# Substitutions in a minibinder against a Corynebacterium peptidase

The target is a peptidase from Corynebacterium.

Target sequence: MRMSNRSEMDFCPGVGIGHVSLGATGVSVLSFAAAGSGAGAVASVDVRGGGPGTRETDLLAPENTVGAVQAIVLAGGSAYGLAAADGAMAELESRGAGFRVFGPDSDGPVVPIVPAAVIFDLAVGDPQHRPTAADGQRATARALENFDGVANTTSTSNIGAGCGATAGKLRGGFGQASREVAGYQVSAAVVANPVGEVVDAATGRLFGAPERAPVDPERFADLPSPAASLNTTIGVIATNAPLSKAQLRRLAMCGHDGISWAVRPAHSPLDGDTLFAVSTAAKETVAKESADSPHNSSSMVDDPATTTETMTTETITTEMMTALCAASSQVVCDAIVHAVVHAEPGYGLPTYSQLAKAANFAN

Starting binder sequence: MEKLLKALEEALKLQELEIFVQLHGNFTDDQVDQVRDKIVEYVEKNADPDEDWIMNTSRDEDGNTYIHAHPQSL

Predicted complex (target, then binder):
């Protein structure tokens, strides 16, 4: 038995996470550039909120050509925070990570593919202090240093993009959760900044974890109601299961149910709810399983259009896909709970820990 | 501190799944560490020896201290 002052959680292998905190805002980068393939991760996205702030989401549609992404940026600062993705691209380019424009064997330029989503946190702290390209570059460098399946070793959810997050009347944050399903990991990293509430006002219990200690319902009722504003939950669902872009789109779609389990109401016109889904599984060609010439015919791995499809030695059955999707809903819900539970006082924002029933002592 | 730590021992027996302790006023870092040590002692005696725990400590702008301990699996 170990007592830790850090939240150390298993996370999907092949993901590095790095943060830059800027007081009431920041950047969180998930990197896949050192994933087993070395080329990044297959990804898709689903957008449910009515006011998303995103970048490079169209290329993630299952019918579109891009086969891998090297990182995903989650940022505060509203639309201004999208600039952090430029810094992520610069850091990845400096390391030779990205799509090789002239083919996989060329020494020509690389173009990192870096989708992004932002939250609105400008009402917390200084609205002029927003993520920049330099902040994104530093967060990306940190993500590449933390590449070992352990995503976060800090005790607070108010780190990186979660620094200025709010969840209804309570402080939100950056949250994580992971679950093993059929020998695969399904993990979520989210920024919990929803319009809706995470607490049932009648009982004081968290919608996403009713078994946890309730907040005091009378103290919760007395908290100021937030002004109507743009808010959102954004995140990344990661798995080492060998999924196609289409299967990852389905995983992301089911992940949004996890927001609805933790947050009421969810997916409002004022939200920008955006979930990316990635697979860090090494891509293998049919050539390794081909009877025709497996040793001489591995060149199919170099075909970008072919490598974006599910061509693996492992078949993901409908039953397995169902279980992975159920896990995605659960880990998204659990990640939102993690963010709320581990929020710390600051900026006049009340926290779950402040309102939970406690043993009280005075000096 | 001796009276506080004794009262804390009794209060911890009323906690179930998670431990929440709030220290109001200006406790020193050494006093906070004594409270944290007592929580660790309680968990070591009473929790599943195969279960890892997380203990977070924070302060607000008024100097109040908030301690939350729970199983890592929770």

Every structure and outcome described here is a computational prediction, and none has been confirmed by experiment.

## E18D/Q22L

The E18D/Q22L mutant underperforms the starting design in silico. The shorter Asp18 keeps the salt bridge to target Arg212 but loses the hydrogen bond to the backbone of target Ala213. In the binder's first strand, nonpolar Leu22 cannot reproduce glutamine's hydrogen bond to the backbone of target Gln354. Either loss could matter. The starting design remains the parent, the best design so far and the basis of the next mutant.

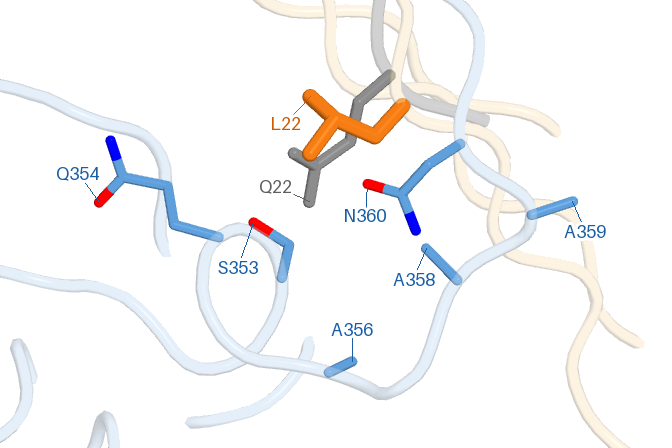
Q22L, with the old side chain in gray, the new in orange, and target residues including Gln354, Ala358 and Asn360 in blue. Dashes in these pictures mark polar contacts in a single prediction; the discussion ignores those that don't recur across predictions.

## F20L/I54V

F20L/I54V underperforms the parent by a wide margin in silico. In the parent, first-strand Phe20 nestles among target Ala213, Tyr352, Ala356 and Ala358, while second-strand Ile54 lies against target Arg6 and Ser7. Smaller side chains may fill these sites poorly, but the mutant cannot be placed reliably on the target, so its contacts are unknown.

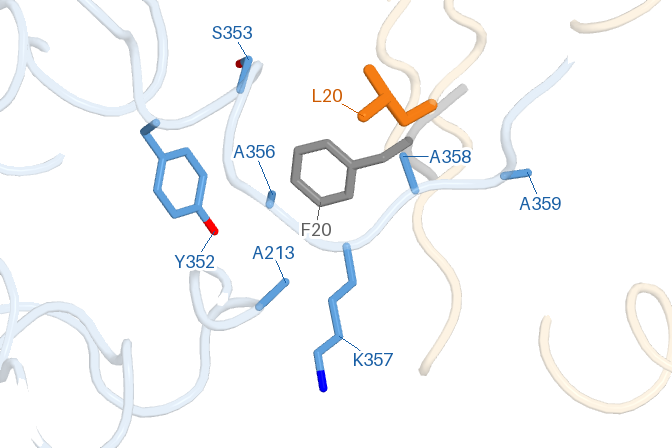
F20L laid onto the parent's pose, near target Ala213, Tyr352, Ala356 and Ala358.

## F20Y/H24K/D52E

With F20Y/H24K/D52E, the binder underperforms in silico. Tyr20 brings a hydroxyl into a largely nonpolar site and contacts target Ser353 instead of Tyr352. Lys24 preserves the first strand's backbone pairing but loses histidine's hydrogen bond and packing with target Asn360. In a binder loop, Glu52 largely lets go of target Arg2. Any of these could contribute.

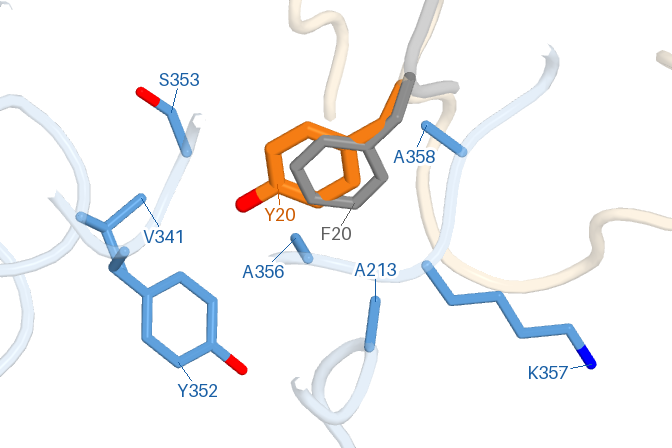
F20Y among target Ala213, Tyr352, Ser353 and Ala356.

## L4I/Q22N

L4I/Q22N outperforms the parent in silico, and both substitutions are carried forward. In the binder's first helix, Ile4 rests against target Phe361 as leucine did. Asn22 gives up glutamine's contacts with target Gln354 and Ala358 and hydrogen-bonds to target Asn360. Leu22 also reached Asn360 but could only pack there, so a short amide may suit this polar neighbor better, although its effect is not separated from that of Ile4.

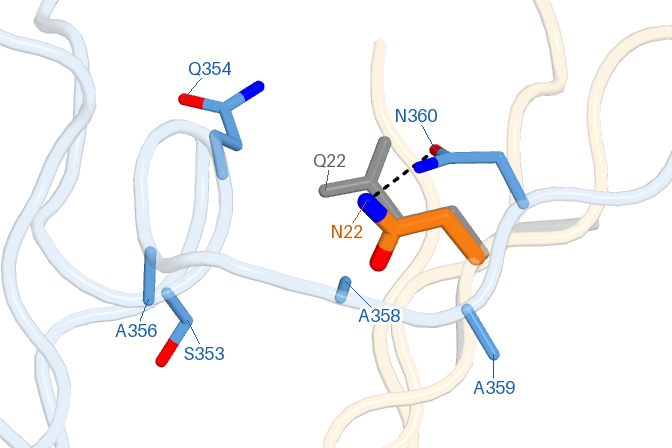
Q22N beside target Gln354, Ala358 and Asn360.

## I4F/A7Y/L23V

In silico, I4F/A7Y/L23V greatly underperforms the new parent. All three positions lie near target Phe361. Binder Phe4 still contacts that ring, and Tyr7 only grazes it, as alanine did. On the first strand, the shorter Val23 loses most of leucine's contact with it. Extra bulk on the helix apparently cannot compensate, and may itself crowd the site.

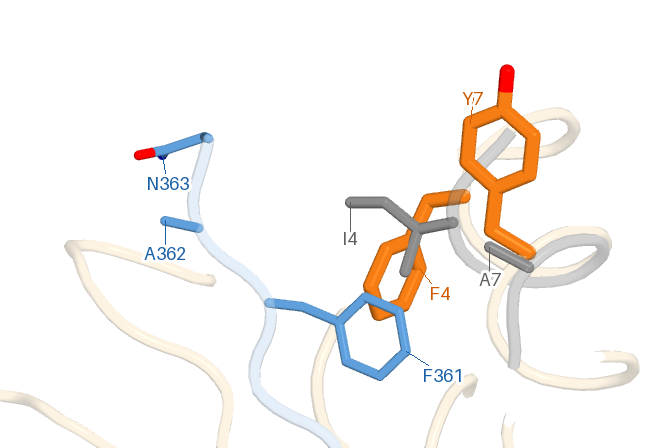
I4F and A7Y near target Phe361, Ala362 and Asn363.

## D52E/Y66D

The D52E/Y66D mutant falls far behind, underperforming the parent in silico. No dependable complex is predicted. In the parent, Asp52 hydrogen-bonds to the backbone of target Arg2, and third-strand Tyr66 covers target Pro345 and Gln354. Replacing that broad ring with a small carboxylate plausibly removes useful packing, though Glu52 may share the blame.

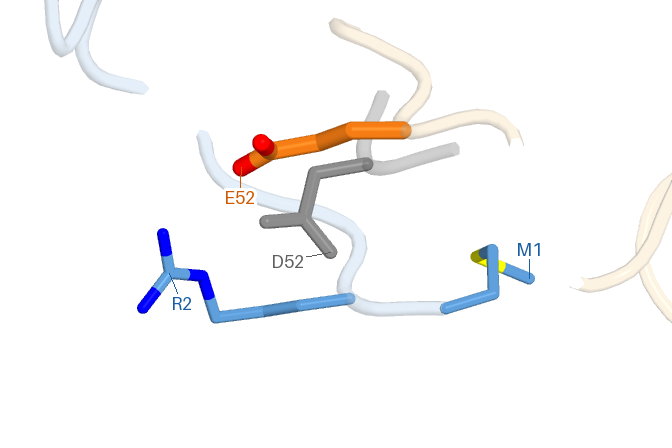
D52E superimposed on the parent's pose, beside target Met1 and Arg2.

## L23I/E51R

L23I/E51R also underperforms heavily in silico. Like valine, Ile23 branches close to the backbone and scarcely reaches target Phe361, suggesting that shape matters here as well as hydrophobicity. Binder loop position 51 reverses its charge but stays at the fringe of the interface, near target Met1. Elsewhere, binder His24 loses its backbone hydrogen bond to target Asn363.

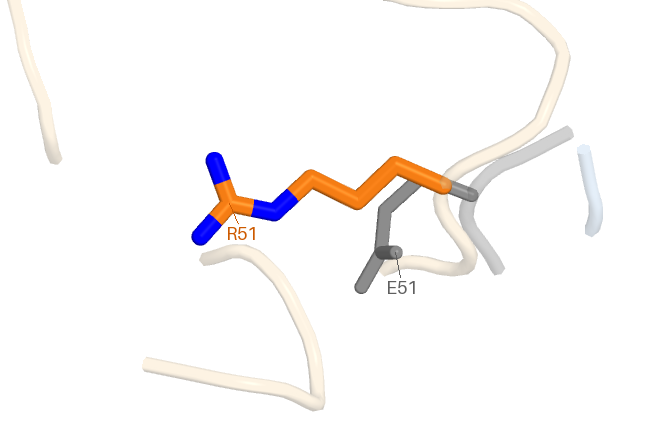
E51R, with no target residue close enough to be drawn.

## F20S/F27K/D52Q

Combining F20S/F27K/D52Q gives a mutant that severely underperforms in silico. Its placement is uncertain, so only the parent's contacts offer clues. Serine is probably too small and polar for the site around target Tyr352. Lysine replaces a binder loop ring that lay across target Phe361, Ala362 and Asn363, and glutamine removes a negative charge beside target Arg2.

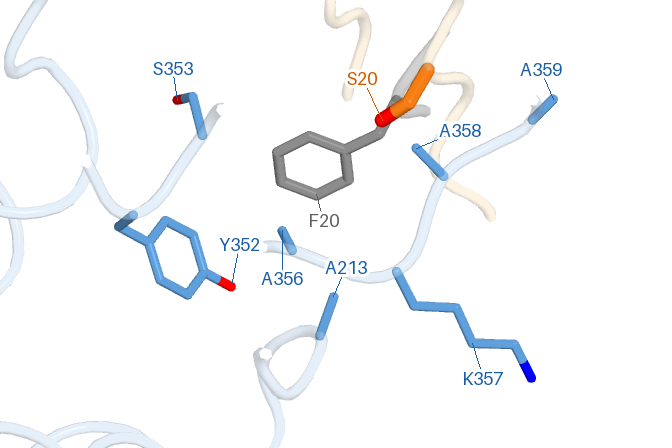
F20S laid onto the parent's pose, among target Ala213, Tyr352, Ala356 and Ala358.

## V21A/E51R/I54L

V21A/E51R/I54L sharply underperforms the parent in silico. Trimming first-strand Val21 to alanine removes its contact with target Phe361, a plausible cost. Binder Arg51 remains peripheral, while Leu54 keeps contact with target Arg6 and Ser7 and adds Asn5. Binder Asn56 and Gln72 also lose hydrogen bonds to the backbones of target Ser155 and Glu8, respectively.

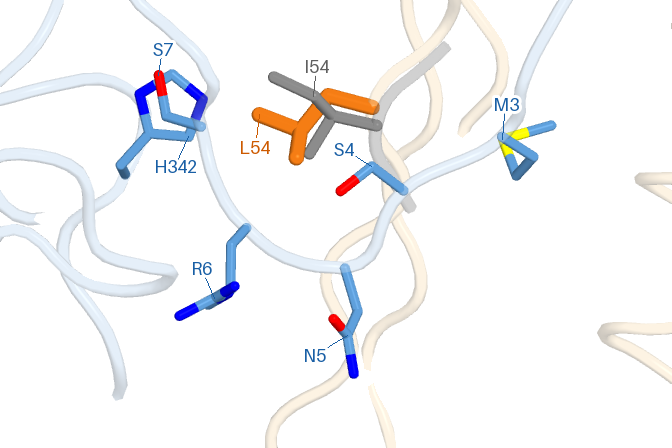
I54L alongside target Asn5, Arg6 and Ser7.

## E18Q/V43F

The pair E18Q/V43F underperforms in silico, and the gap is large. The prediction settles on no trustworthy arrangement. Neutral Gln18 cannot form the parent's salt bridge with target Arg212, and phenylalanine may be too bulky where Val43, in the binder's second helix, meets target Met1 and Met3. Either could explain the drop.

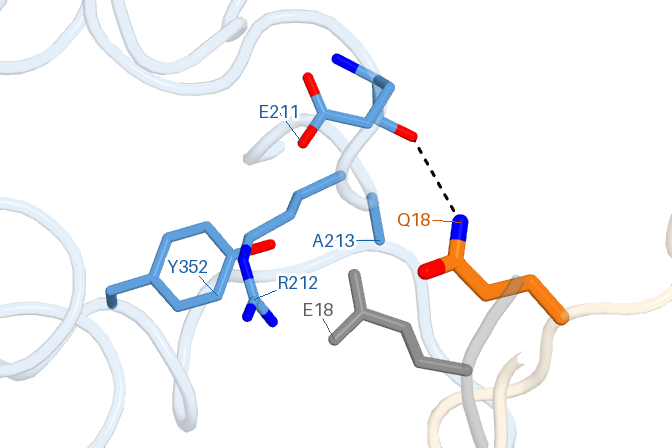
E18Q overlaid on the parent's pose, near target Glu211, Arg212 and Ala213.

## I4L/L23F/Q72G

In silico, I4L/L23F/Q72G strongly underperforms the parent. The restored Leu4 still contacts target Phe361, but Phe23 hardly does despite its size. Smaller, differently branched and larger replacements for binder Leu23 have now all loosened this contact, always alongside other substitutions. Gly72, in the binder's tail, also forfeits glutamine's packing and hydrogen bond with target Glu8.

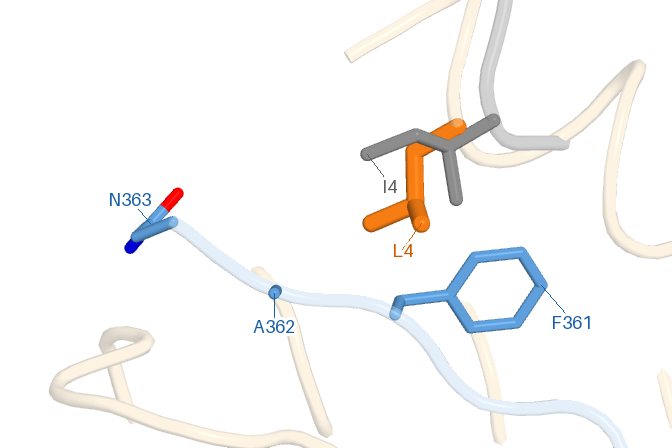
I4L near target Phe361, Ala362 and Asn363.

## L14E/H24F/N26Q

L14E/H24F/N26Q outperforms the parent in silico and takes its place. Phe24 loses histidine's hydrogen bond to target Asn360 but keeps the backbone pairing and lies against target Asn360 and Ala362. Lys24 lost the Asn360 packing, so a flat ring may matter more than the hydrogen bond. Binder position 14, on the first helix, still makes no lasting target contact, and loop position 26 still only brushes target Asn363. No new contact accounts for the gain.

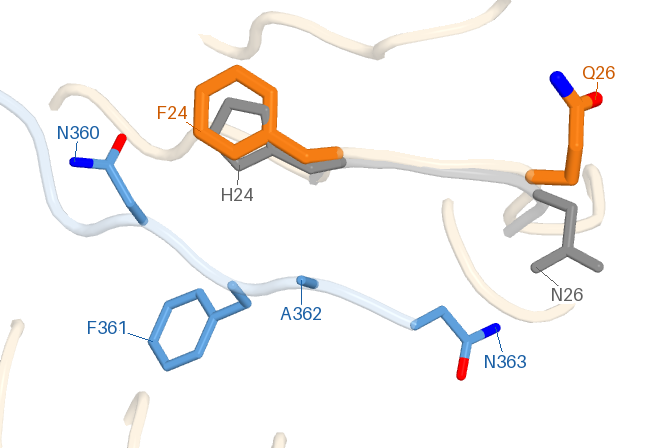
H24F and N26Q along target Asn360, Phe361, Ala362 and Asn363.

## L8W/D60Y

Against this new parent, L8W/D60Y greatly underperforms in silico. Trp8 retains leucine's contact from the first helix to target Phe361. On the second strand, Tyr60 trades aspartate's contact with target Pro345 for packing and a hydrogen bond with target Glu344. Meanwhile, binder Leu17 loses its packing with target Glu211, and binder Glu18 and Phe20 lose contacts with target Ala213. The larger rings may shift the binder away from that loop.

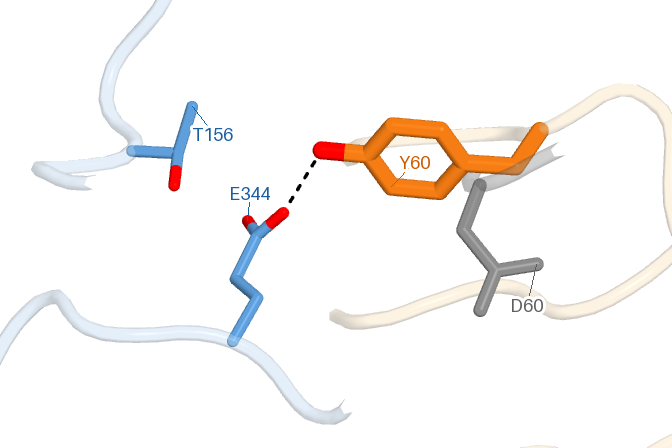
D60Y near target Thr156 and Glu344, with the parent laid onto the mutant's pose.

## Q15M/M55L/H70M

The Q15M/M55L/H70M mutant outperforms in silico and becomes the parent. Binder loop residue Met15 settles against target Ala359, which glutamine only skimmed. Second-strand Leu55 preserves both the packing with target Met3 and the backbone pairing with target Ser4. Third-strand Met70 exchanges a hydrogen bond to target His342 for packing against target Val341 and His342. Flexible, nonpolar methionines may fit these surfaces better, though no substitution is tested alone.

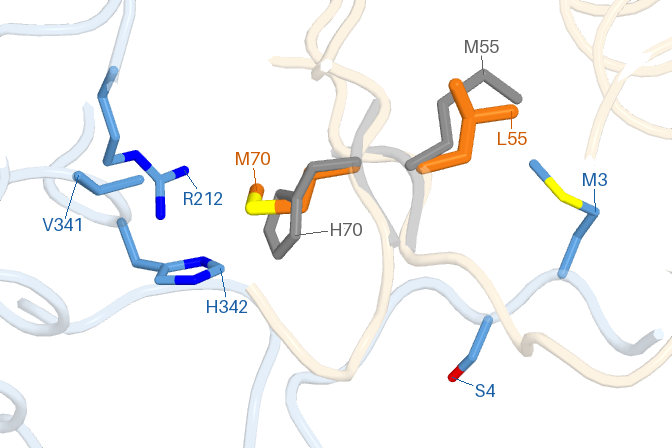
M55L and H70M with target Met3, Ser4, Val341 and His342.

## D48N/D52S/I54L

D48N/D52S/I54L roughly matches the parent in silico and is not carried forward. Binder loop position 48 stays marginal to target Met1. Ser52 loses aspartate's hydrogen bond and most of its contact with target Arg2, while Leu54 touches target Asn5 and Arg6 instead of Ser7. Unless the effects cancel, the Asp52 contact seems dispensable and Leu54 tolerated, which points toward the accompanying substitutions in earlier mutants at these positions.

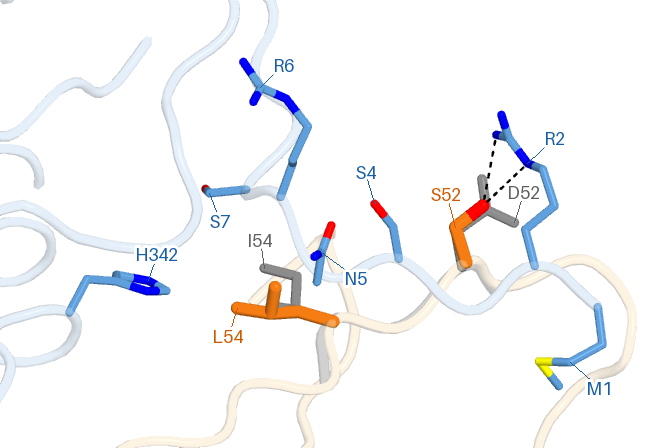
I54L and D52S beside target Arg2, Asn5, Arg6 and Ser7.

## The design with L4I/L14E/Q15M/Q22N/H24F/N26Q/M55L/H70M

The best design overall carries these substitutions. It far outperforms the starting binder in silico, and its interface is predicted with confidence.

Final binder sequence: MEKILKALEEALKEMELEIFVNLFGQFTDDQVDQVRDKIVEYVEKNADPDEDWILNTSRDEDGNTYIHAMPQSL

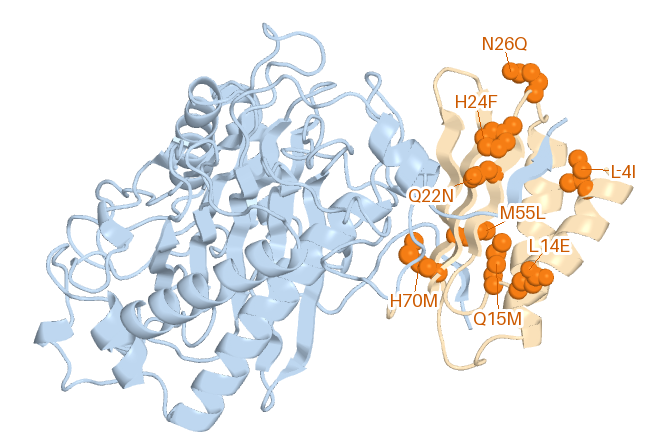
The final complex, with the target pale blue, the binder pale orange and side chains that differ from the start as orange spheres.

## What this target wants from a binder

The predictions favor backbone pairing with both ends of the target chain. Binder positions 20, 22 and 24 pair with target Ala359, Phe361 and Asn363, while binder positions 53 and 55 pair with target Arg2 and Ser4.

Side-chain preferences are inferred from combined substitutions. Around target Phe361, the predictions favor an aliphatic cluster of binder Ile4, Leu8, Val21 and especially Leu23. Elsewhere on the binder, they favor phenylalanine at 20 for the site by target Tyr352, a short amide at 22, an aromatic ring at 24, glutamate at 18 opposite target Arg212, and flexible nonpolar side chains at 15 and 70.

The predictions disfavor mutants that reshape binder Leu23, shrink Val21, make Phe20 smaller or more polar, or shorten or neutralize Glu18. They also disfavor those that replace the binder's rings at 27 or 66 with charges, or add bulky aromatics at 4, 7, 8, 43 or 60.